The target is an OmpA-like domain-containing protein from Hyphomicrobiales, and the sequence used here may be one domain of it. Proteins of this family typically help anchor the bacterial outer membrane to the cell wall.

Target sequence: MNRTALALSAAILAASGALGHAQERLNDVTLINTLNVLDESTRIDVAALRKKAVDSVAANRGPDRSLREPLSMELDNLSQVTVEVQFKTGSAVIRPESFRAIGVIADSLRHPTLLQYTFLIVGHTDAVGDRKSNLALSEKRAAAVRQALVTTFGIEPGRIQSVGLGEEQLQVRTLGGSSTNRRVQVVNIGRFK

The site has two faces. One is a helix near the start of the chain, running from R3 to A15, where small alanines (A7, A10, A11, A14, A15) alternate with greasier L8 and I12. The other is built from the helix carrying P96, F99, R100, G103 and D107, together with the stretch from Q147 to F153. Loops around H21 to L26 and K88 to I94 fill in the edges.

The binder is a 63-residue minibinder made of three helices joined by loops.

Starting binder sequence: MSEEFLDKVYKKAIKLMKKLDLAFAPLTKEEFIEFGEEIMESGPNSSVARVFLEILKEALKEL

Folding the sequences together gives this model.
């Protein structure tokens, strides 16, 4: 029996009841503390942010990104983390190796310290390609990560929102490809009412 | 463990994942087997391992 077949056979045996349910997940204290907000004065209107991104693309002022202001300074100042998420090329299909990181995020969001908060999944692209296409792609990617948190990992739907900003909120002001700009972020947007 | 049995488990698991609209539903058989390897390496405590094992458990009920 090769190593791959042995591993799957062991997983099947575990699932068939010899070990019962998996134990409760360990929490990442660093991640919880990073996402925790002590000062709740900052607010993000997700619908307004989405509209700003759409309007920024429609204005289409040309390729010189050196003059373009970020859509929201408040967004960059909120408690947030970058999620290590890989997608199949040109799509919003999450690659299997990324589900571990998403699962760690989900476990942290269940921690009592964070239960009172709503989170925003923000998708970004670099500046390569069509701005309108990048906006749409980032929206689908953010939605896919939200879907994983909600349907796969069991986070309450009302606690998670998503938005794509395409190349309209670059972290590094460059027109080229940039792994720094190609990112998905989880942002604490304040208390769930 | 026969290749036929493993293929049946995979097919049932994929059908279940698609029915539940899970974000990783479009897994190839190779990717599905790689999850088994991940479970053996990381242990049963991770959230991804628990989800995977629950899917296997439900798939096995249908065999």

Its helices 1 and 3 lie along the alanine-rich helix, helix 2 touches both faces, and the loop from D21 to L27 reaches toward F99 and T152. No one has measured binding here: the structures and the effects of every change are computed by a prediction model. Each mutant is compared with the parent, meaning the best design so far, and replaces it only if it is predicted to do better.

## V to D at position 51

Does V to D at position 51 strengthen or weaken the complex with the target? V51 sits on helix 3 of the binder, where it packs against the target's T152 and F153.

It is predicted to weaken it, and the parent stays. The model does not place the mutant with confidence, so its new contacts can't be read. A likely reason is that aspartate brings a negative charge to a spot where a greasy side chain had been resting against an aromatic ring.

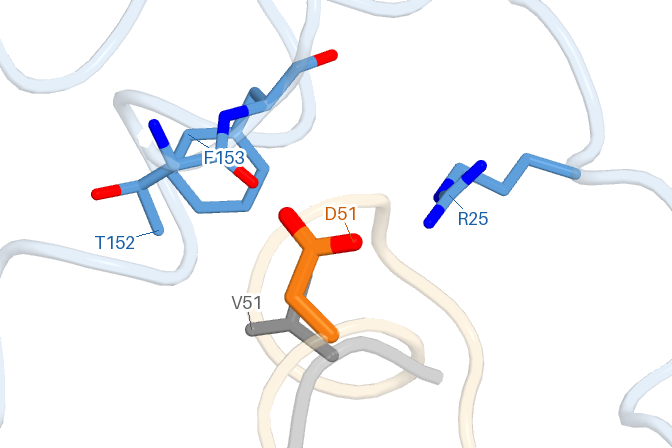
V to D at position 51, with the old side chain gray, the new one orange and target residues R25, T152 and F153 blue; the mutant is laid onto the parent's pose. Only one of the repeated predictions is pictured each time, with dashes for its possible hydrogen bonds; only those that persist from model to model count as bonds in the text.

## F to L at position 24, V to T at position 48

Does pairing F to L at position 24 with V to T at position 48 improve binding, or is it a liability? F24, in the loop after helix 1, packs on F99 and T152. V48, on helix 3, packs on F99 and R100.

It's a predicted liability, so the parent is kept. The mutant's placement is too uncertain to show what replaced those contacts. Leucine lacks the aromatic ring and threonine is more polar than valine, so either could hurt beside F99, but the pair can't be untangled.

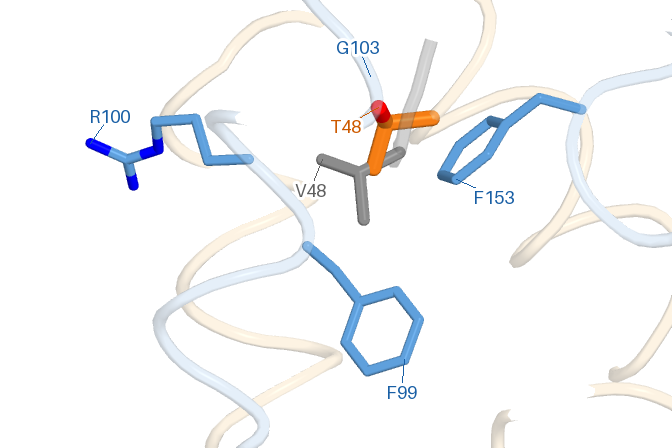
V to T at position 48, shown near target residues F99, R100, G103 and F153.

## P to H at position 26

How does the mutant with P to H at position 26 fare against the target compared with the parent? P26 lies in the same loop and makes only marginal contact with K88 and V93.

It is predicted to fare far better, and it becomes the new parent. H26 now packs on V93. The whole pose also shifts, and P44 of the binder picks up a contact with L19. Histidine's larger side chain probably helps fill the space near V93, though the shift means the gain may not all come from there.

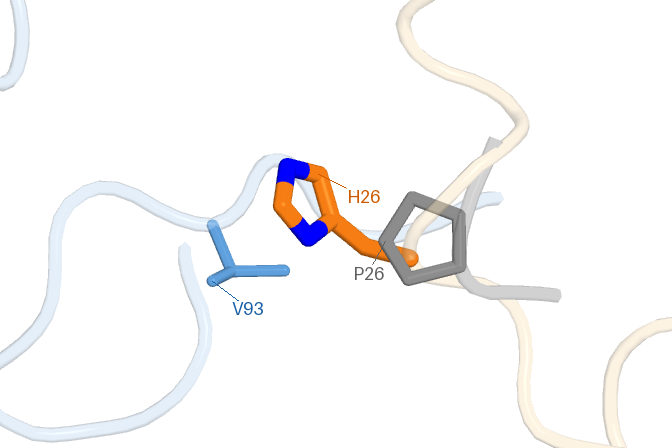
P to H at position 26, shown near target residue V93.

## L to F at position 56

Does L to F at position 56 strengthen or weaken the complex? L56 is on helix 3 and packs on A11, in the alanine-rich helix of the target.

It weakens it badly, according to the prediction, and the substitution is dropped. F56 touches L8 and I12 instead, and the contact with A11 is gone. The bulkier ring seems a poor fit where leucine had sat against a small alanine.

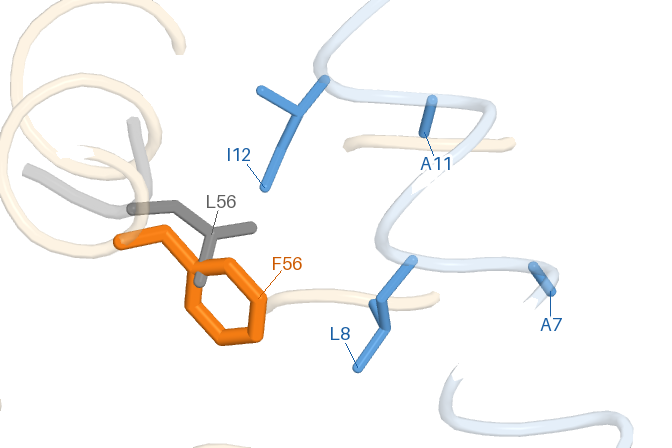
L to F at position 56, shown near target residues A7, L8, A11 and I12.

## F to M at position 24, M to N at position 40

Do F to M at position 24 and M to N at position 40 together improve binding, or are they a liability? F24 packs on F99 and T152 of the target, while M40, on helix 2, packs on A10.

They are a severe liability in the prediction, and the parent remains. No reliable placement comes out for the mutant. Asparagine puts a polar group where a greasy one faced alanine, and methionine gives up the aromatic ring. Either loss could matter, and this test doesn't say which does.

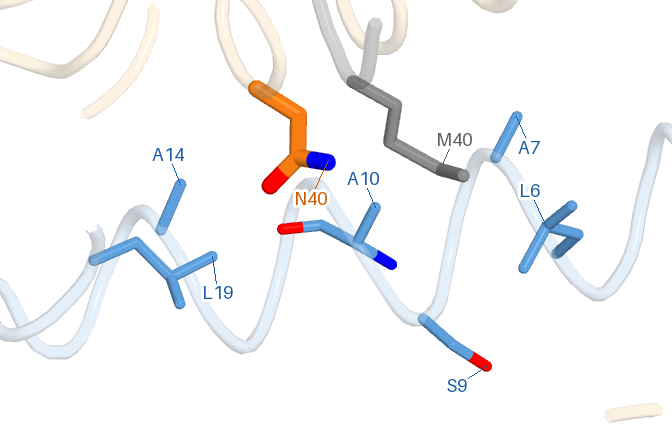
M to N at position 40, shown near target residues L6, A7, S9, A10, A14 and L19.

## M to S at position 17

How does the mutant with M to S at position 17 compare with the parent? M17 is on helix 1 and has no lasting contact with the target.

It is predicted to fare better, and it takes over as the parent. S17 doesn't touch the target either. The one gain is elsewhere, where D21 of the binder now packs on Q147. The contacts don't really explain the improvement.

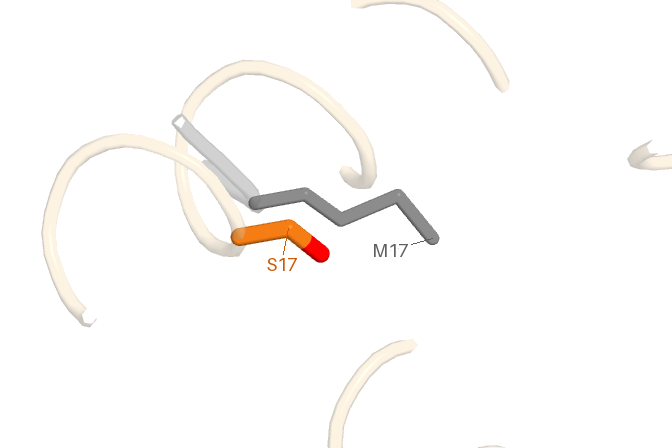
M to S at position 17, where no target residue is close enough to be drawn.

## P to G at position 44

Does P to G at position 44 strengthen or weaken the complex? P44 sits in the loop between helices 2 and 3, and in the current parent it has no steady contact with the target.

It does neither, by the model's reckoning, so the parent is unchanged. G44 makes no steady contact. Two contacts disappear elsewhere: the hydrogen bond from S47 to R110, and the packing of L53 on A11. Why those losses cost so little isn't clear from the contacts.

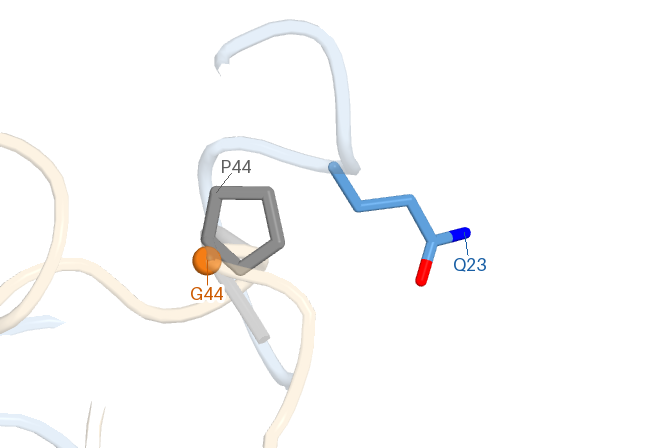
P to G at position 44, shown near target residue Q23.

## A to I at position 23, P to G at position 44

Does A to I at position 23, combined with P to G at position 44, improve binding, or is it a liability? A23, in the loop after helix 1, packs on F99, and its backbone hydrogen-bonds to T152. P44 has no steady contact.

It is predicted to improve binding, and the double mutant becomes the parent. I23 keeps the backbone hydrogen bond and packs on I94, F99, A148 and T152. F24 loses its contact with T152, and S47 its hydrogen bond to R110. Since the glycine made no real difference alone in the same parent, the gain most likely comes from isoleucine's larger greasy surface.

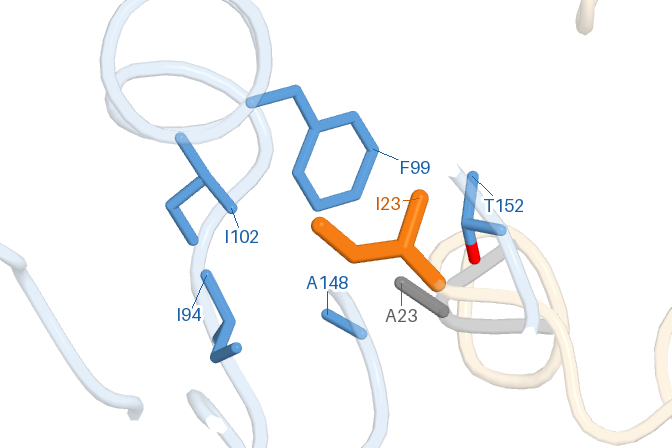
A to I at position 23, shown near target residues I94, F99, I102, A148 and T152.

## S to R at position 47, L to Y at position 53

How does the mutant with S to R at position 47 and L to Y at position 53 fare against the parent? Both residues are on helix 3. S47 hydrogen-bonds to D107 and packs on F153, while L53 packs on A11, A14 and A15.

It is predicted to fare worse, so the parent holds. R47 forms a salt bridge with D107 but also sits close to the like charge of R110. Y53 leaves the three alanines for L19, and V51 loses T152. The new salt bridge evidently doesn't make up for the rest, though the two substitutions can't be judged separately.

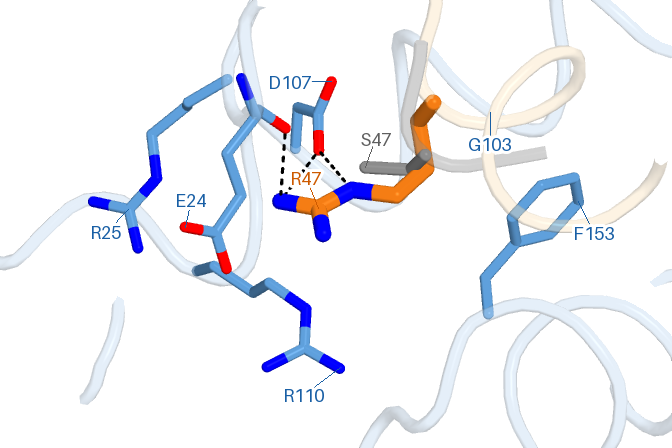
S to R at position 47, shown near target residues E24, R25, G103, D107, R110 and F153.

## K to Q at position 57

Does K to Q at position 57 strengthen or weaken the complex? K57, toward the end of helix 3, packs on A15.

Neither, as far as the model can tell, and the parent stays. Q57 has no steady contact, and L53 also loses A15, but S42 gains a hydrogen bond to R100. Those changes may roughly cancel. The lysine's contact appears to be one the design can spare.

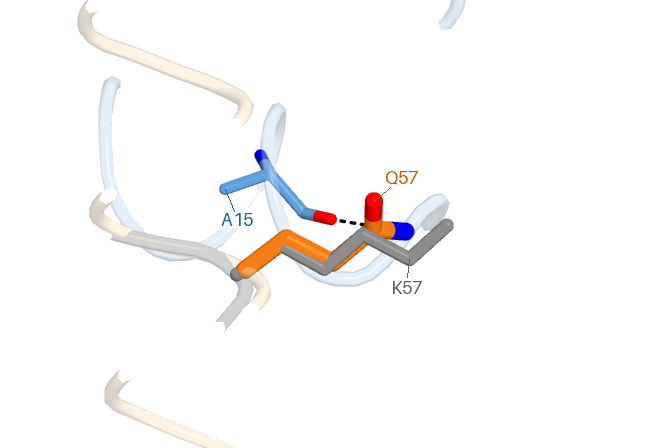
K to Q at position 57, shown near target residue A15.

## S to L at position 47, L to F at position 56

Do S to L at position 47 and L to F at position 56 improve binding, or are they a liability? S47 hydrogen-bonds to D107 and packs on F153, and L56 packs on A11.

They are predicted to be a heavy liability, and the parent is kept. The mutant can't be placed with confidence. Phenylalanine at position 56 was already predicted to be very harmful alone, in an earlier parent, so it could account for much of this. Leucine's share at position 47 remains unknown.

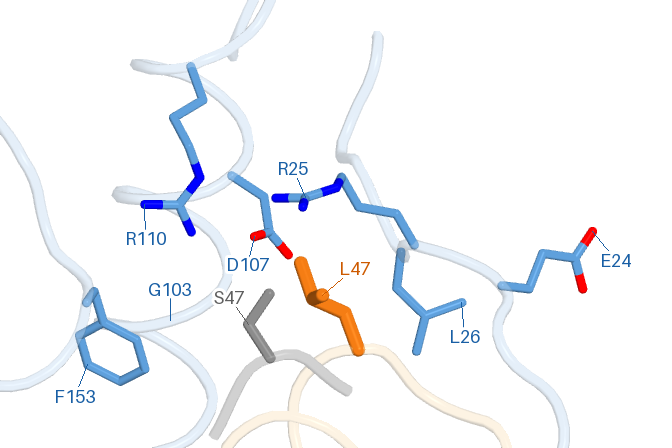
S to L at position 47, shown near target residues E24, R25, L26, G103, D107, R110 and F153, with the mutant laid onto the parent's pose.

## F to M at position 24, N to M at position 45

How does the mutant with F to M at position 24 and N to M at position 45 compare with the parent? F24 packs on F99. N45, in the loop before helix 3, only grazes A22 and E24.

It is predicted to fare worse, and the parent stays. M24 still packs on F99, and M45 grazes the same two residues as before, so the contact pattern hardly changes. One possible reason is that methionine has no aromatic ring to set against F99, but position 45 may also contribute.

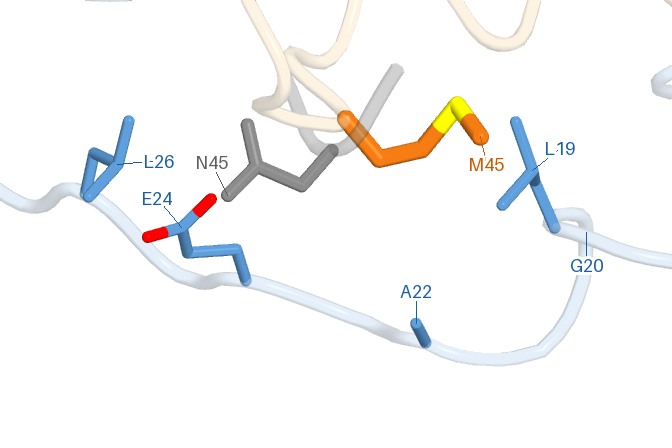
N to M at position 45, shown near target residues L19, G20, A22, E24 and L26.

## S to M at position 47, L to V at position 53

Does the pair S to M at position 47 and L to V at position 53 strengthen or weaken the complex? S47 hydrogen-bonds to D107 and packs on F153. L53 packs on A11, A14 and A15.

It is predicted to weaken it greatly, and the parent is unchanged. The new side chains have no dependable placement. Methionine can't offer serine's hydrogen bond to D107, and valine is smaller than the leucine that covered three alanines. Either or both may be to blame.

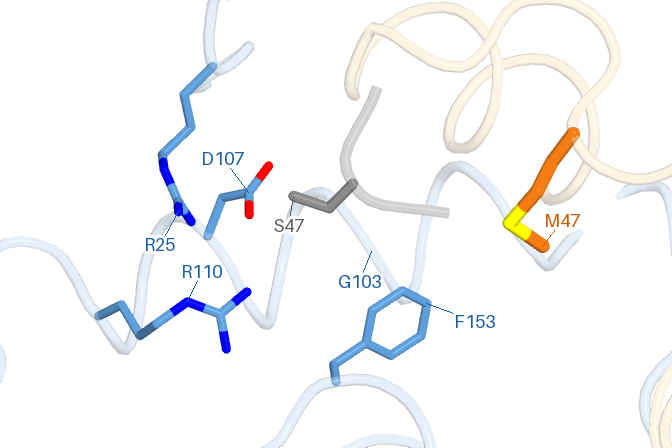
S to M at position 47, shown near target residues R25, G103, D107, R110 and F153, with the mutant laid onto the parent's pose.

## G to P at position 43, S to A at position 47

Do G to P at position 43 and S to A at position 47 improve binding, or are they a liability? G43, in the loop after helix 2, comes just within reach of H21. S47 hydrogen-bonds to D107 and packs on F153.

They're a large liability in the prediction, so the parent carries on. Again the mutant's pose is too uncertain to read. Alanine has no hydroxyl to bond with D107, while proline makes the backbone stiffer than glycine does. The result fits either cause.

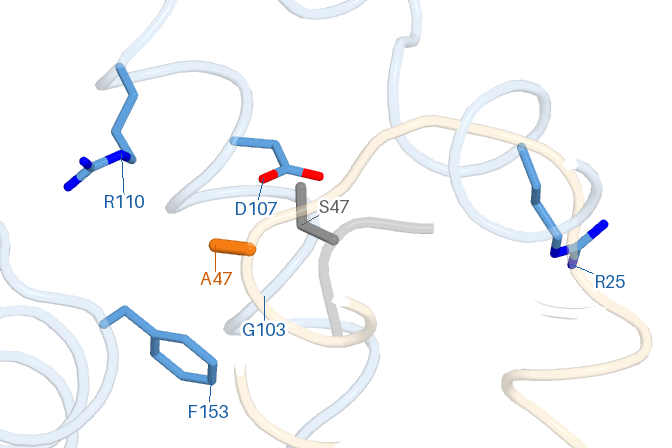
S to A at position 47, shown near target residues R25, G103, D107, R110 and F153.

## V to F at position 9

How does the mutant with V to F at position 9 fare against the parent? V9, on helix 1, packs on I12.

The two are predicted to fare about equally, and the parent is retained. F9 has no steady contact, and the pose shifts. M1 gains T4 and L8, and I33 trades T4 for R3, while L6 loses L8 and E37 loses A7. The gains and losses may balance out across this end of the interface.

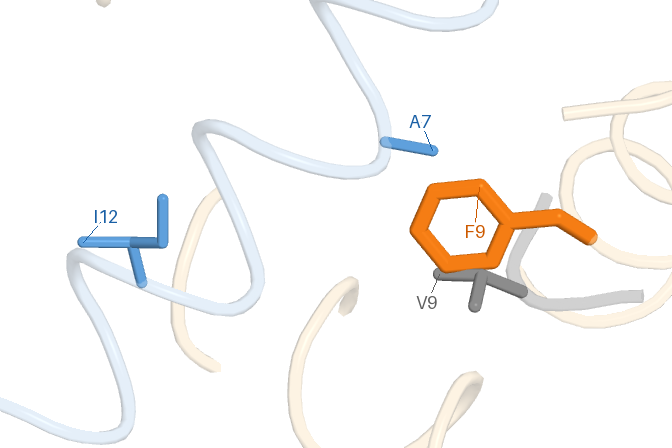
V to F at position 9, shown near target residues A7 and I12.

## F to R at position 24

Does F to R at position 24 strengthen or weaken the complex? F24 packs on F99 in the current parent.

It is predicted to weaken it severely, and the parent stays. The model offers no trustworthy placement for R24. Arginine replaces an aromatic ring with a positively charged chain, which probably suits the greasy surface of F99 poorly. Here the substitution stands alone, so the effect belongs to position 24.

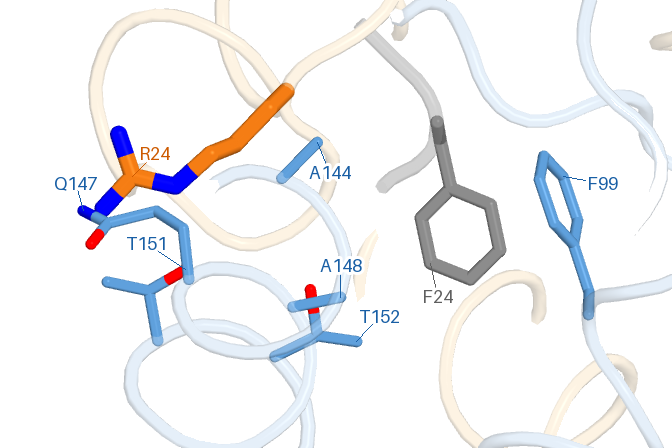
F to R at position 24, shown near target residues F99, A144, Q147, A148, T151 and T152, with the mutant laid onto the parent's pose.

## E to H at position 37

Does E to H at position 37 improve binding, or is it a liability? E37, on helix 2, packs on A7.

Neither; it's predicted to be neutral, and the parent is kept. H37 has no steady contact with the target. The packing of E37 on A7 therefore seems to add little.

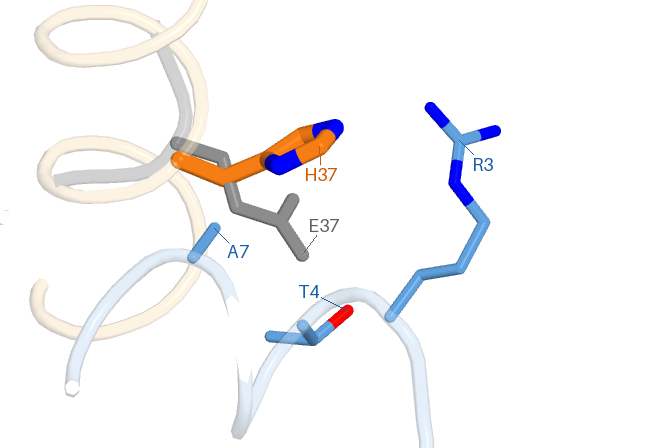
E to H at position 37, shown near target residues R3, T4 and A7.

## F to Y at position 5, I to D at position 23

How does the mutant with F to Y at position 5 and I to D at position 23 compare with the parent? F5, on helix 1, only brushes I12. I23 packs on I94, F99, A148 and T152, with a backbone hydrogen bond to T152.

It is predicted to fare far worse, and the parent stands. Y5 still brushes I12. D23 keeps the backbone hydrogen bond and its packing on F99 and A148, but loses I94 and T152. D21, R50 and V51 each lose a contact too. A charged side chain in this greasy pocket is the likelier cause, though the tyrosine was not tested alone.

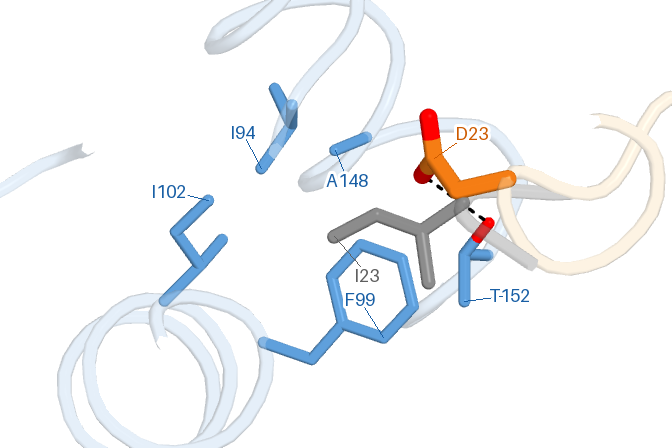
I to D at position 23, shown near target residues I94, F99, I102, A148 and T152.

## What this target wants from a binder

The best design overall is the last parent, which carries four substitutions: M to S at position 17, A to I at position 23, P to H at position 26 and P to G at position 44. It is predicted to be far better than the starting design.

Final binder sequence: MSEEFLDKVYKKAIKLSKKLDLIFAHLTKEEFIEFGEEIMESGGNSSVARVFLEILKEALKEL

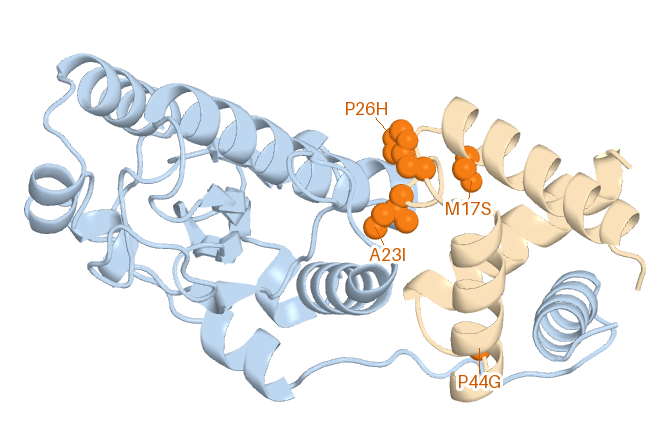
The whole final complex, with the target pale blue, the binder pale orange and the side chains that differ from the start shown as orange spheres.

The predictions favor a greasy loop against F99 and its neighbors. Position 23 wants a sizeable nonpolar side chain such as isoleucine. Position 24 wants phenylalanine: arginine alone is predicted to be very damaging, and leucine and methionine appear only in mutants that did worse, always with a partner. At position 26, histidine is favored over proline, with packing on V93.

Helix 3 needs a closer fit. Leucine at position 56 suits the small A11, and phenylalanine there is best avoided. Position 51 favors valine over a charged aspartate near T152 and F153. Leucine at position 53 covers several alanines, and serine at position 47 bonds to D107. Every replacement tried at these last two did worse, but always alongside another change, so the case for keeping them is suggestive rather than settled. The same caution applies to V48 and M40.

Other positions look forgiving, at least for the substitutions tried: V9 to F, E37 to H, P44 to G and K57 to Q change little. Position 17 shows that a residue away from the interface can still matter to the prediction, for reasons the contacts don't reveal. Above all, the predictions advise against placing charge in the greasy contacts around F99 and F153, or extra bulk against A11.